Mutations in a minibinder against a Bacillus enoyl reductase

The target was an enoyl-(acyl carrier protein) reductase sequence from Bacillus sp. OK048. Its site combined a strand available for backbone pairing, a largely nonpolar helical surface and several polar patches.

Target sequence: MLRHPTQPEPRCIYLLQNDLFVPLFRVKLGVRQFLHLQQSLPRLQPMQAAAKVMKEQGSGKIINLASVAGAVGDLGISSYTASKAAVINLTRSLALEWVRYGIQVNAMGPAYIETEMNRVELSNPKVREKIVGKTPMNRLGVADELAGVAILLASDASNYMTGQTVFVDGGWLAQ

Starting minibinder, 64 residues: MSELSEEEKKKLKKLEKEIKKILVDFILDYSKENGLKYRFIIASIQGSYYVVDGDNIKYYDDDE

Backbone model:
């Protein structure tokens, strides 16, 4: 469902969800406002506040949480797919902006991973069958299967990786 | 058919927070076993994130 403004003017901005608009707005206004907030409030913006510390140290790793939904659409979740596409492309933009500071910015893109939080929903046979049937590996991923990419992106092993999204998806995007 | 409800959006936000915590735990376990210290953020555009500085972990939520 597209969000409609109360005003009929067609604008790219009013099609954005609050969560998409808020991060992009914060990045654009960014560094000065985040520095001020960092010093006075616990509600500091994530990447700008930590990037200041990393910039001063000349090194840092940022891992954004994307999704396969950022690279391919699906029915009934257009706002979610748009927001995850924004994560993927913002990862590229921030990587370029911050390469000179020694900061790598990458993302991880999971498909369907079984966790404690979603276990009950995914125990519904109809829901599970639909997801598994669309997954080339014919199963859900498990949380441990994200570990290698997380460690790679956090460590010196990825010093030449920036602006990338690494998908852990059971083949979802290859089909 | 309809887009995600406000309840479904809240569930997704909680799920993403869970996944971010799992990733942080993997990185910390690995670094502890190998005597390494990392600085990193795991974040999404939805604004919540972990900042890890060695053994210090802070969680930030844009609704708070």
């Amino acid at each position: 469902m597209l969000r409609h403004p109360t005003q009929p003017e067609p604008r790219c901005i009013y099609l954005l969800q609050n969560d998409l608009f808020v991060p992009l707005f914060r990045v654009k206004l960014g560094v000065r406002q985040f520095l001020h907030l960092q010093q006075s409030l616990p509600r500091l913006q994530p990447m700008q506040a930590a990037a200041k510390v990393m910039k001063e140290q000349g090194s840092g790793k940022i891992i954004n949480l994307a999704s396969v939904a950022g690279a391919v659409g699906d029915l009934g979740i257009s706002s979610y797919t748009a927001s995850k596409a924004a994560v993927i492309n913002l990862t590229r933009s921030l990587a370029l902006e911050w390469v000179r500071y020694g900061i790598q910015v990458n993302a991880m893109g999971p498909a369907y991973i079984e966790t404690e939080m979603n276990r009950v929903e995914l125990s519904n046979p109809k829901v599970r069958e639909k997801i598994v049937g669309k997954t080339p590996m014919n199963r859900l991923g498990v949380a441990d299967e994200l570990a290698g990419v997380a460690i790679l992106l956090a460590s010196d092993a990825s010093n030449y990786m920036t602006g990338q999204t690494v998908f852990v998806d059971g083949g979802w995007l290859a089909q | 058919m309809s887009e995600l409800s406000e309840e479904e959006k809240k569930k997704l936000k909680k799920l993403e927070k869970e996944i971010k915590k799992i990733l942080v735990d993997f990185i910390l376990d690995y670094s502890k076993e190998n005597g390494l210290k990392y600085r990193f953020i795991i974040a999404s555009i939805q604004g919540s994130y972990y900042v890890v500085d060695g053994d210090n972990i802070k969680y930030y939520d844009d609704d708070e």

All structures and changes in binding were computed, not measured. Each step mutated the parent, meaning the best binder up to that point.

Step 1 combined Glu3Lys and Arg39Gln. Glu3, in the binder's opening loop, had hydrogen-bonded to target Ser78 and Ser79, and Arg39, in its first strand, to target Gln57. With both introduced, the prediction was looser binding. Gln39 kept its hydrogen bond, but Lys3 found no lasting partner and the binder shifted. Lysine cannot accept hydrogen bonds as glutamate does, which may have mattered, though neither mutation was tested alone.

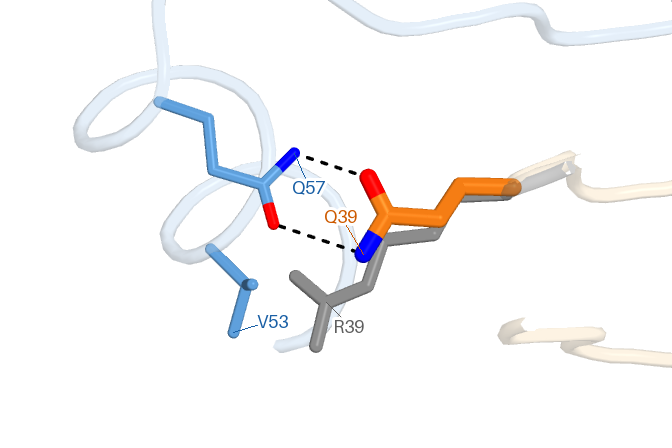
Arg39Gln near target Val53 and Gln57, with the old side chain gray, the new one orange and target residues blue. The close-ups each come from a single predicted structure, whose polar contacts are dashed; a bond that most other predictions lack is treated as absent in the text.

Step 2 made Ile19Trp in the binder's first helix, where isoleucine had rested against target Leu65. The mutation greatly weakened predicted binding. The variant could not be placed reliably on the target, so its contacts were unknown; the indole ring was probably too bulky for this space.

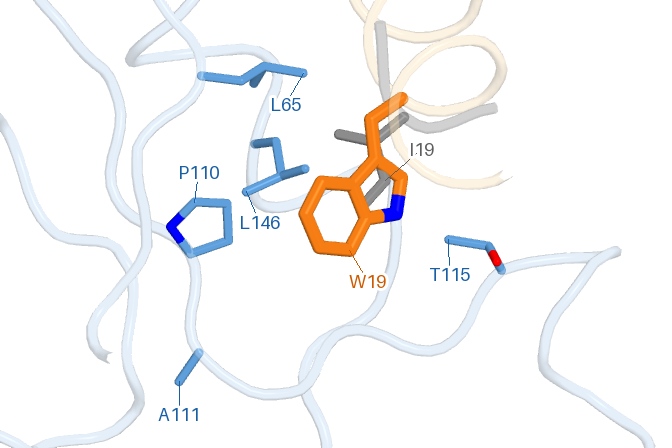
Ile19Trp with target Leu65, Pro110, Ala111, Thr115 and Leu146.

Step 3 paired Leu15Phe with Tyr38Lys. The helix residue Leu15 had touched target Thr115 and Asn118, and the loop residue Tyr38 target Ala154 and Ser155. The variant was predicted to roughly preserve affinity and was not kept. In a shifted pose, Phe15 retained only target Thr115, while Lys38 met target Lys61 and formed a salt bridge with target Asp156. Gains and losses may have cancelled.

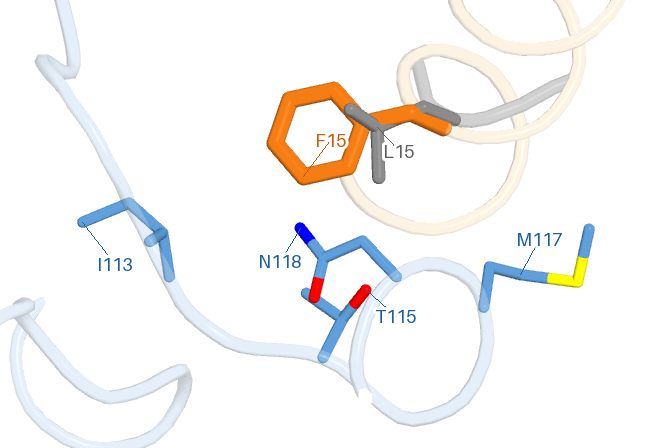
Leu15Phe with target Ile113, Thr115, Met117 and Asn118.

Step 4 introduced Glu3Asp and Ile45Glu. Glu3 had bonded to target Ser78 and Ser79, while Ile45, in the loop after the binder's first strand, had leaned on target Val87 and Leu90. Predicted binding went up sharply, and this variant became the parent. The binder shifted, and its Asp3 kept the earlier hydrogen bonds while also bonding to the side chain of target Ser79. Glu45 still touched target Val87, but now hydrogen-bonded to target Ser83 and formed a salt bridge with target Lys84. An acid plausibly suited that lysine's surroundings better than a hydrocarbon did, although the gain belonged to the pair.

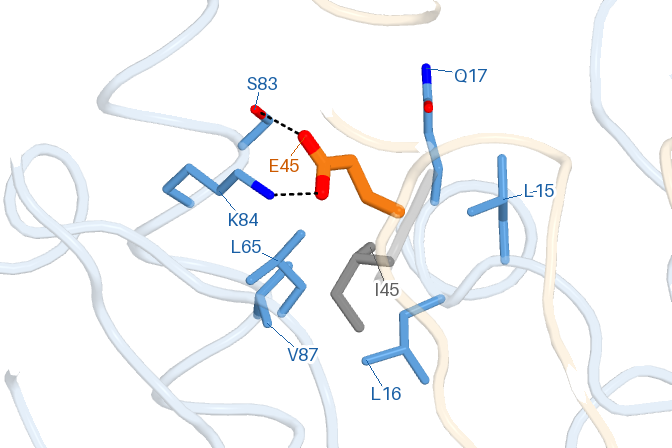
Ile45Glu among target residues including Leu65, Ser83, Lys84 and Val87.

Step 5 tried Glu16Gln, at a helix position that had contacted target Leu65 and made a salt bridge with target Lys84. Computed against the parent, binding was about flat, so the parent stayed. Gln16 kept both partners, with a hydrogen bond replacing the salt bridge, while binder Glu45 lost target Ser83. A charge at position 16 appeared dispensable.

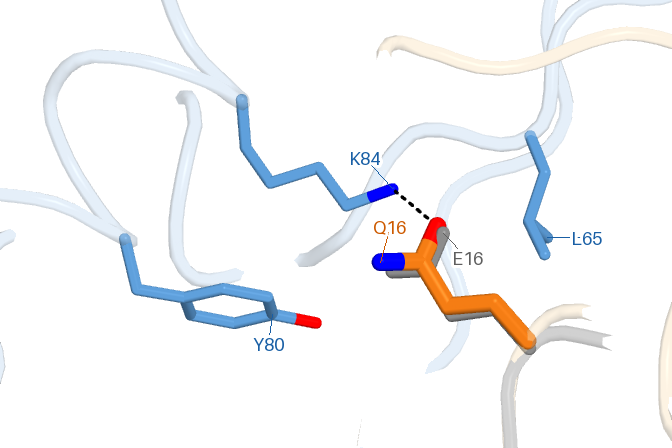
Glu16Gln with target Leu65, Tyr80 and Lys84.

Step 6 combined Leu23Met and Lys37Arg. In the helix, Leu23 had nestled against target Met108, Leu146 and Ala150; the binder's loop residue Lys37 had no stable contact. All told, the variant was predicted to bind much as the parent did, and was set aside. Met23 retained target Met108 and Ala150, and Arg37 remained unengaged. A flexible nonpolar chain seemed an adequate substitute for leucine.

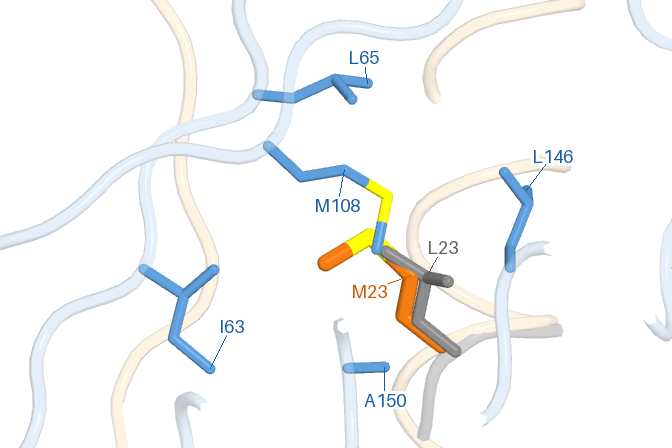
Leu23Met with target Ile63, Leu65, Met108, Leu146 and Ala150.

Step 7 made Asp3Gln and Phe26Ser. Asp3 had bonded to target Ser78 and Ser79, and the helix residue Phe26 had covered target Ala143, Asp144 and Ala147. With these introduced, modelled binding held about steady, and the parent was retained. Gln3 still bonded to the backbone of both serines, whereas Ser26 reached only target Ala147. Neither the charge nor the aromatic ring looked essential, unless one mutation masked the other.

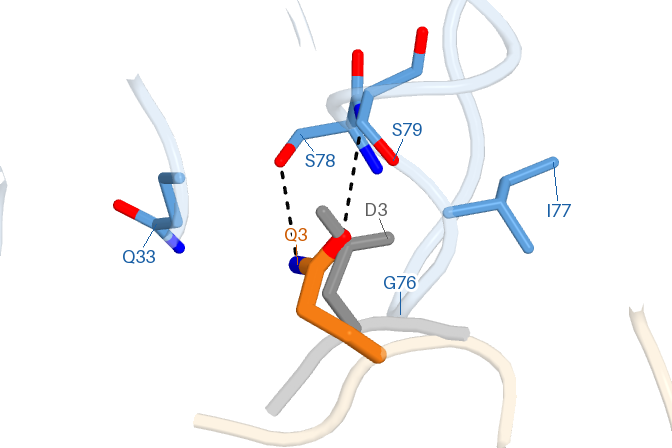
Asp3Gln beside target Gly76, Ile77, Ser78 and Ser79.

Step 8 paired Leu12Ala with Lys37Asp. The helix residue Leu12 had lain against target Tyr80, while binder Lys37 had no regular partner. The pair weakened predicted binding severely. Ala12 no longer reached the tyrosine, and Asp37 made no lasting contact. Losing nonpolar cover on the ring was the more visible explanation, but the charge reversal could also have contributed.

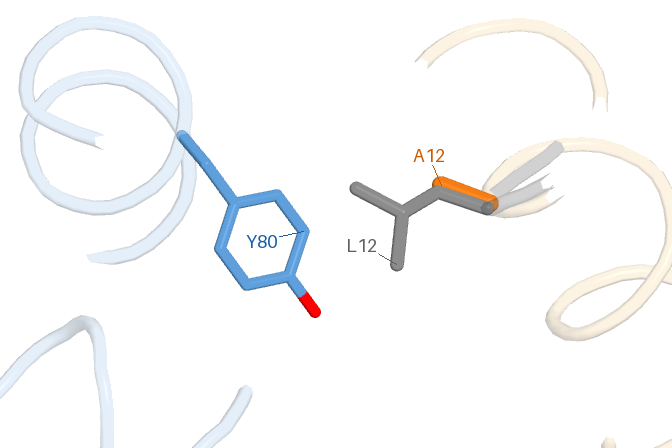
Leu12Ala beside target Tyr80.

Step 9 introduced Glu45Arg and Asp61Glu. Glu45 had engaged target Ser83, Lys84 and Val87; Asp61, in the binder's third strand, had no persistent contact. The variant was predicted to lower affinity greatly. No dependable bound arrangement emerged, so new contacts could not be read. Repulsion between the arginine and target Lys84 was a reasonable but unconfirmed explanation.

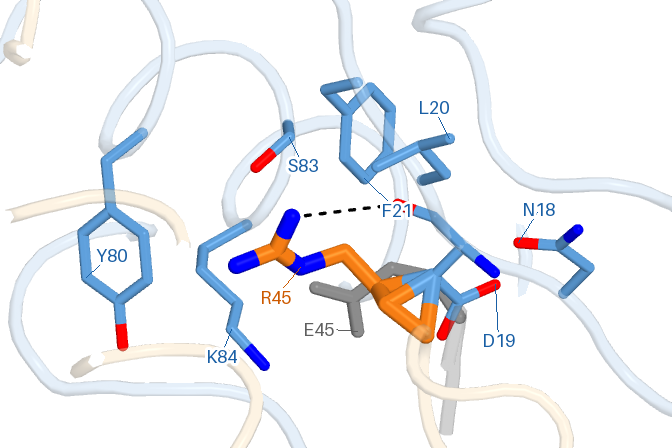
Glu45Arg among target residues including Tyr80, Ser83 and Lys84.

Step 10 combined Asp3Thr and Phe26Met. Asp3 had held target Ser78 and Ser79, and Phe26 had contacted target Ala143, Asp144 and Ala147. Predicted binding went down. Thr3 only grazed target Ser79, binder Leu4 lost target Ile77 and Tyr80, and Met26 settled against target Leu146 and Ala147. Since serine had been tolerated at position 26, the lost hydrogen bonds at position 3 were the likelier cause.

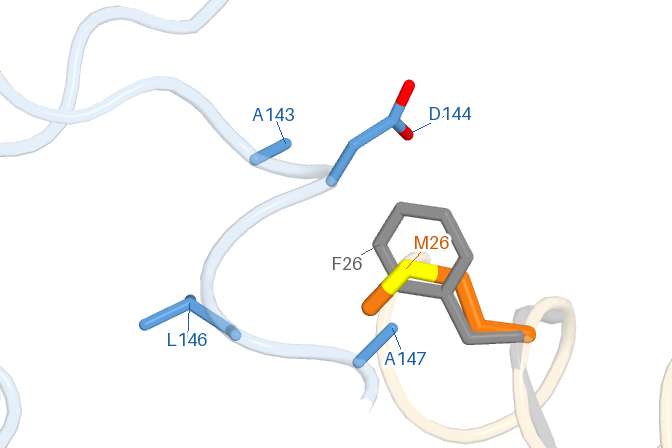
Phe26Met with target Ala143, Asp144, Leu146 and Ala147.

Step 11 made Asp3Asn and Phe26Leu, again replacing the partners of target Ser78 and Ser79 and of the target helix around Ala147. Against the parent, the computed outcome was essentially flat, and neither mutation was kept. Asn3 hydrogen-bonded to both serines, and Leu26 touched target Leu146 and Ala147, as methionine had. This supported the idea that hydrogen bonding at position 3 mattered more than charge.

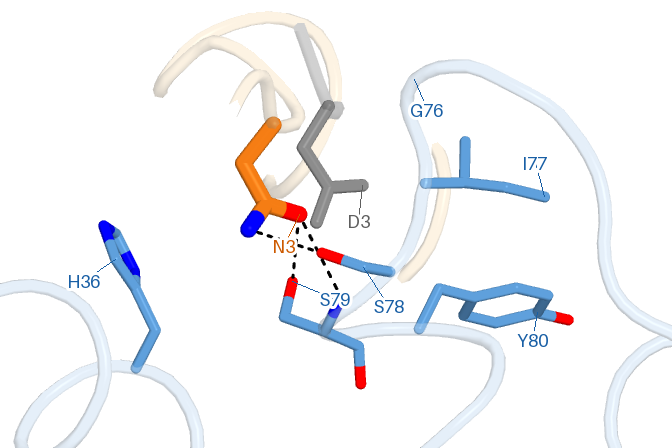
Asp3Asn beside target Ile77, Ser78, Ser79 and Tyr80.

Step 12 paired Leu23Ile with Asp53Glu. Leu23 had sat against target Met108, Leu146 and Ala150, while Asp53, in the binder's second strand, had brushed target Gln57. All told, the variant was expected to bind more weakly. Ile23 lost target Leu146, and Glu53 made only glancing contact with target Val53. Methionine had lost the same leucine without evident cost, so the contacts did not explain the decline; isoleucine's branching near the backbone may have fitted poorly.

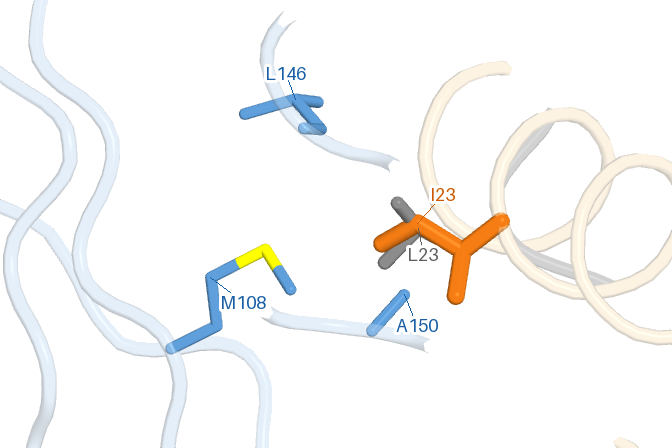
Leu23Ile with target Met108, Leu146 and Ala150.

Step 13 combined Glu45Gln and Tyr49His. Glu45 had met target Ser83 and Val87 and paired with target Lys84; Tyr49, in the binder's second strand, had no stable contact in this parent. Introducing both gave far looser predicted binding. Gln45 hydrogen-bonded to target Lys84 and, backbone to backbone, to target Arg43, while His49 touched target Pro46. Glutamine is close to glutamate in size, which pointed to the missing salt bridge, though histidine could have shared the blame.

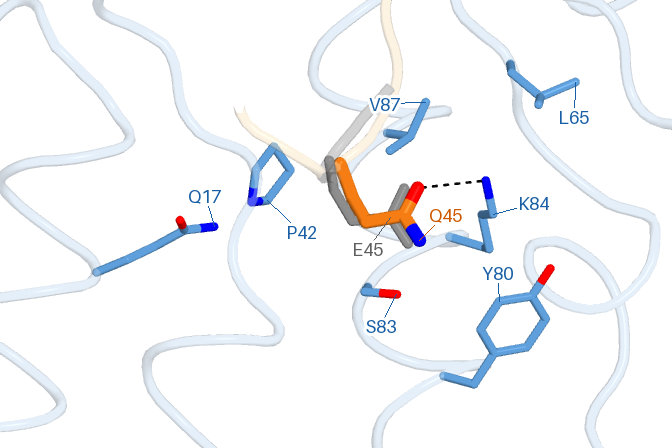
Glu45Gln among target residues including Pro42, Ser83, Lys84 and Val87.

Step 14 introduced Ile42Tyr and Asp61Asn. Ile42, in the binder's first strand, had rested on target Ile63, and binder Asp61 had no steady partner. The mutations greatly weakened modelled binding. Tyr42 still touched target Ile63 and Asn61 stayed unengaged, but the binder moved: its Arg39 lost target Met54 and Ser59, and its Ile41 lost target Ile62. The larger ring may have disturbed the fit of the paired strands.

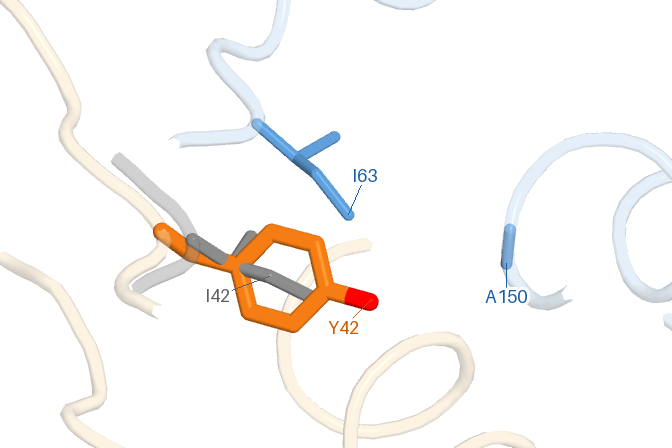
Ile42Tyr with target Ile63 and Ala150.

Step 15 tried Glu16Asp, shortening the helix side chain that had touched target Leu65 and formed a salt bridge with target Lys84. The variant was predicted to enhance affinity and became the parent. Asp16 only skimmed those residues, and binder Glu45 lost its hydrogen bond to target Ser83 and its contact with target Val87. These losses did not account for the gain. Possibly the shorter chain eased crowding between the acids around the lysine.

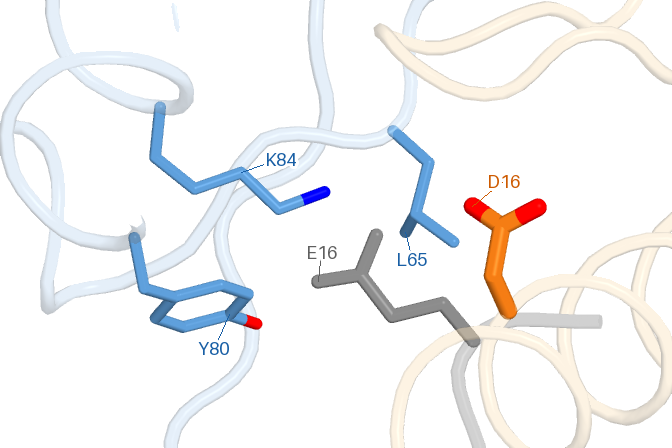
Glu16Asp with target Leu65, Tyr80 and Lys84.

Step 16 made Phe26Asn and Arg39Tyr. Phe26 had covered target Ala143, Asp144 and Ala147; Arg39 had lain along target Met54 and Gly60 and hydrogen-bonded to target Gln57 and Ser59. Computed against the parent, the outcome was negative for binding. Asn26 retained only target Ala147. Tyr39 kept the backbone pairing with target Lys61 and touched target Ala50, Val53 and Met54, but the side-chain hydrogen bonds were gone. That loss seemed the likelier cause, given the earlier tolerance of serine at position 26.

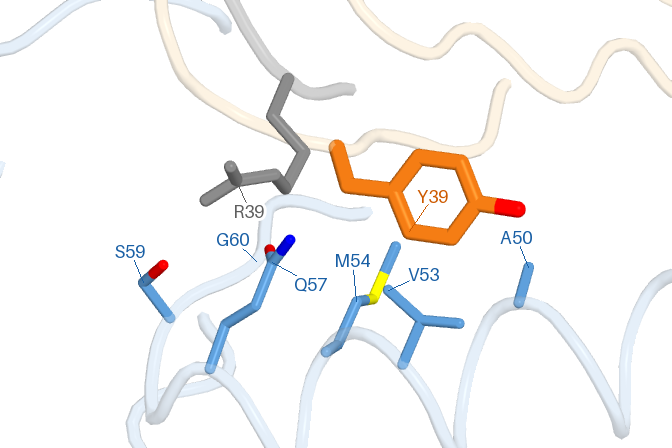
Arg39Tyr with target Ala50, Val53, Met54, Gln57, Ser59 and Gly60.

The best design came from step 15 and carried Glu3Asp, Glu16Asp and Ile45Glu. It was predicted to bind far better than the starting minibinder, with a confidently modelled interface.

Final sequence: MSDLSEEEKKKLKKLDKEIKKILVDFILDYSKENGLKYRFIIASEQGSYYVVDGDNIKYYDDDE

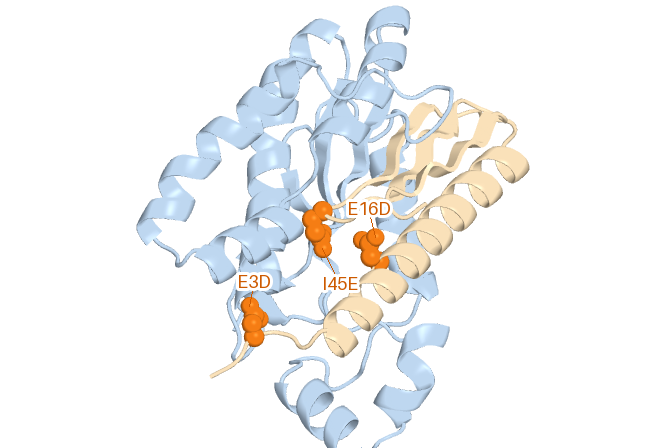
The whole final complex, with the target pale blue, the binder pale orange and the side chains changed by Glu3Asp, Glu16Asp and Ile45Glu as orange spheres.

Overall, the predictions favored a binder whose residues 39 to 43 paired with the target strand from Lys61 to Leu65, alongside a helix presenting nonpolar side chains. They favored leucine at binder position 12 against target Tyr80, isoleucine at 19 and 42 against target Leu65 and Ile63, and leucine or methionine at 23 against target Met108. Position 26 appeared more forgiving.

Among the binder's polar positions, they favored glutamate at 45 beside target Lys84, aspartate or an amide at 3 for target Ser78 and Ser79, and arginine at 39 near target Gln57. Aspartate at 16 was the only gain traced to a single mutation. They disfavored tryptophan at 19 and, on the less certain evidence of paired mutations, a bulky ring at 42, alanine at 12, isoleucine at 23, lysine or threonine at 3, glutamine or tyrosine at 39, and a neutral or positive side chain at 45.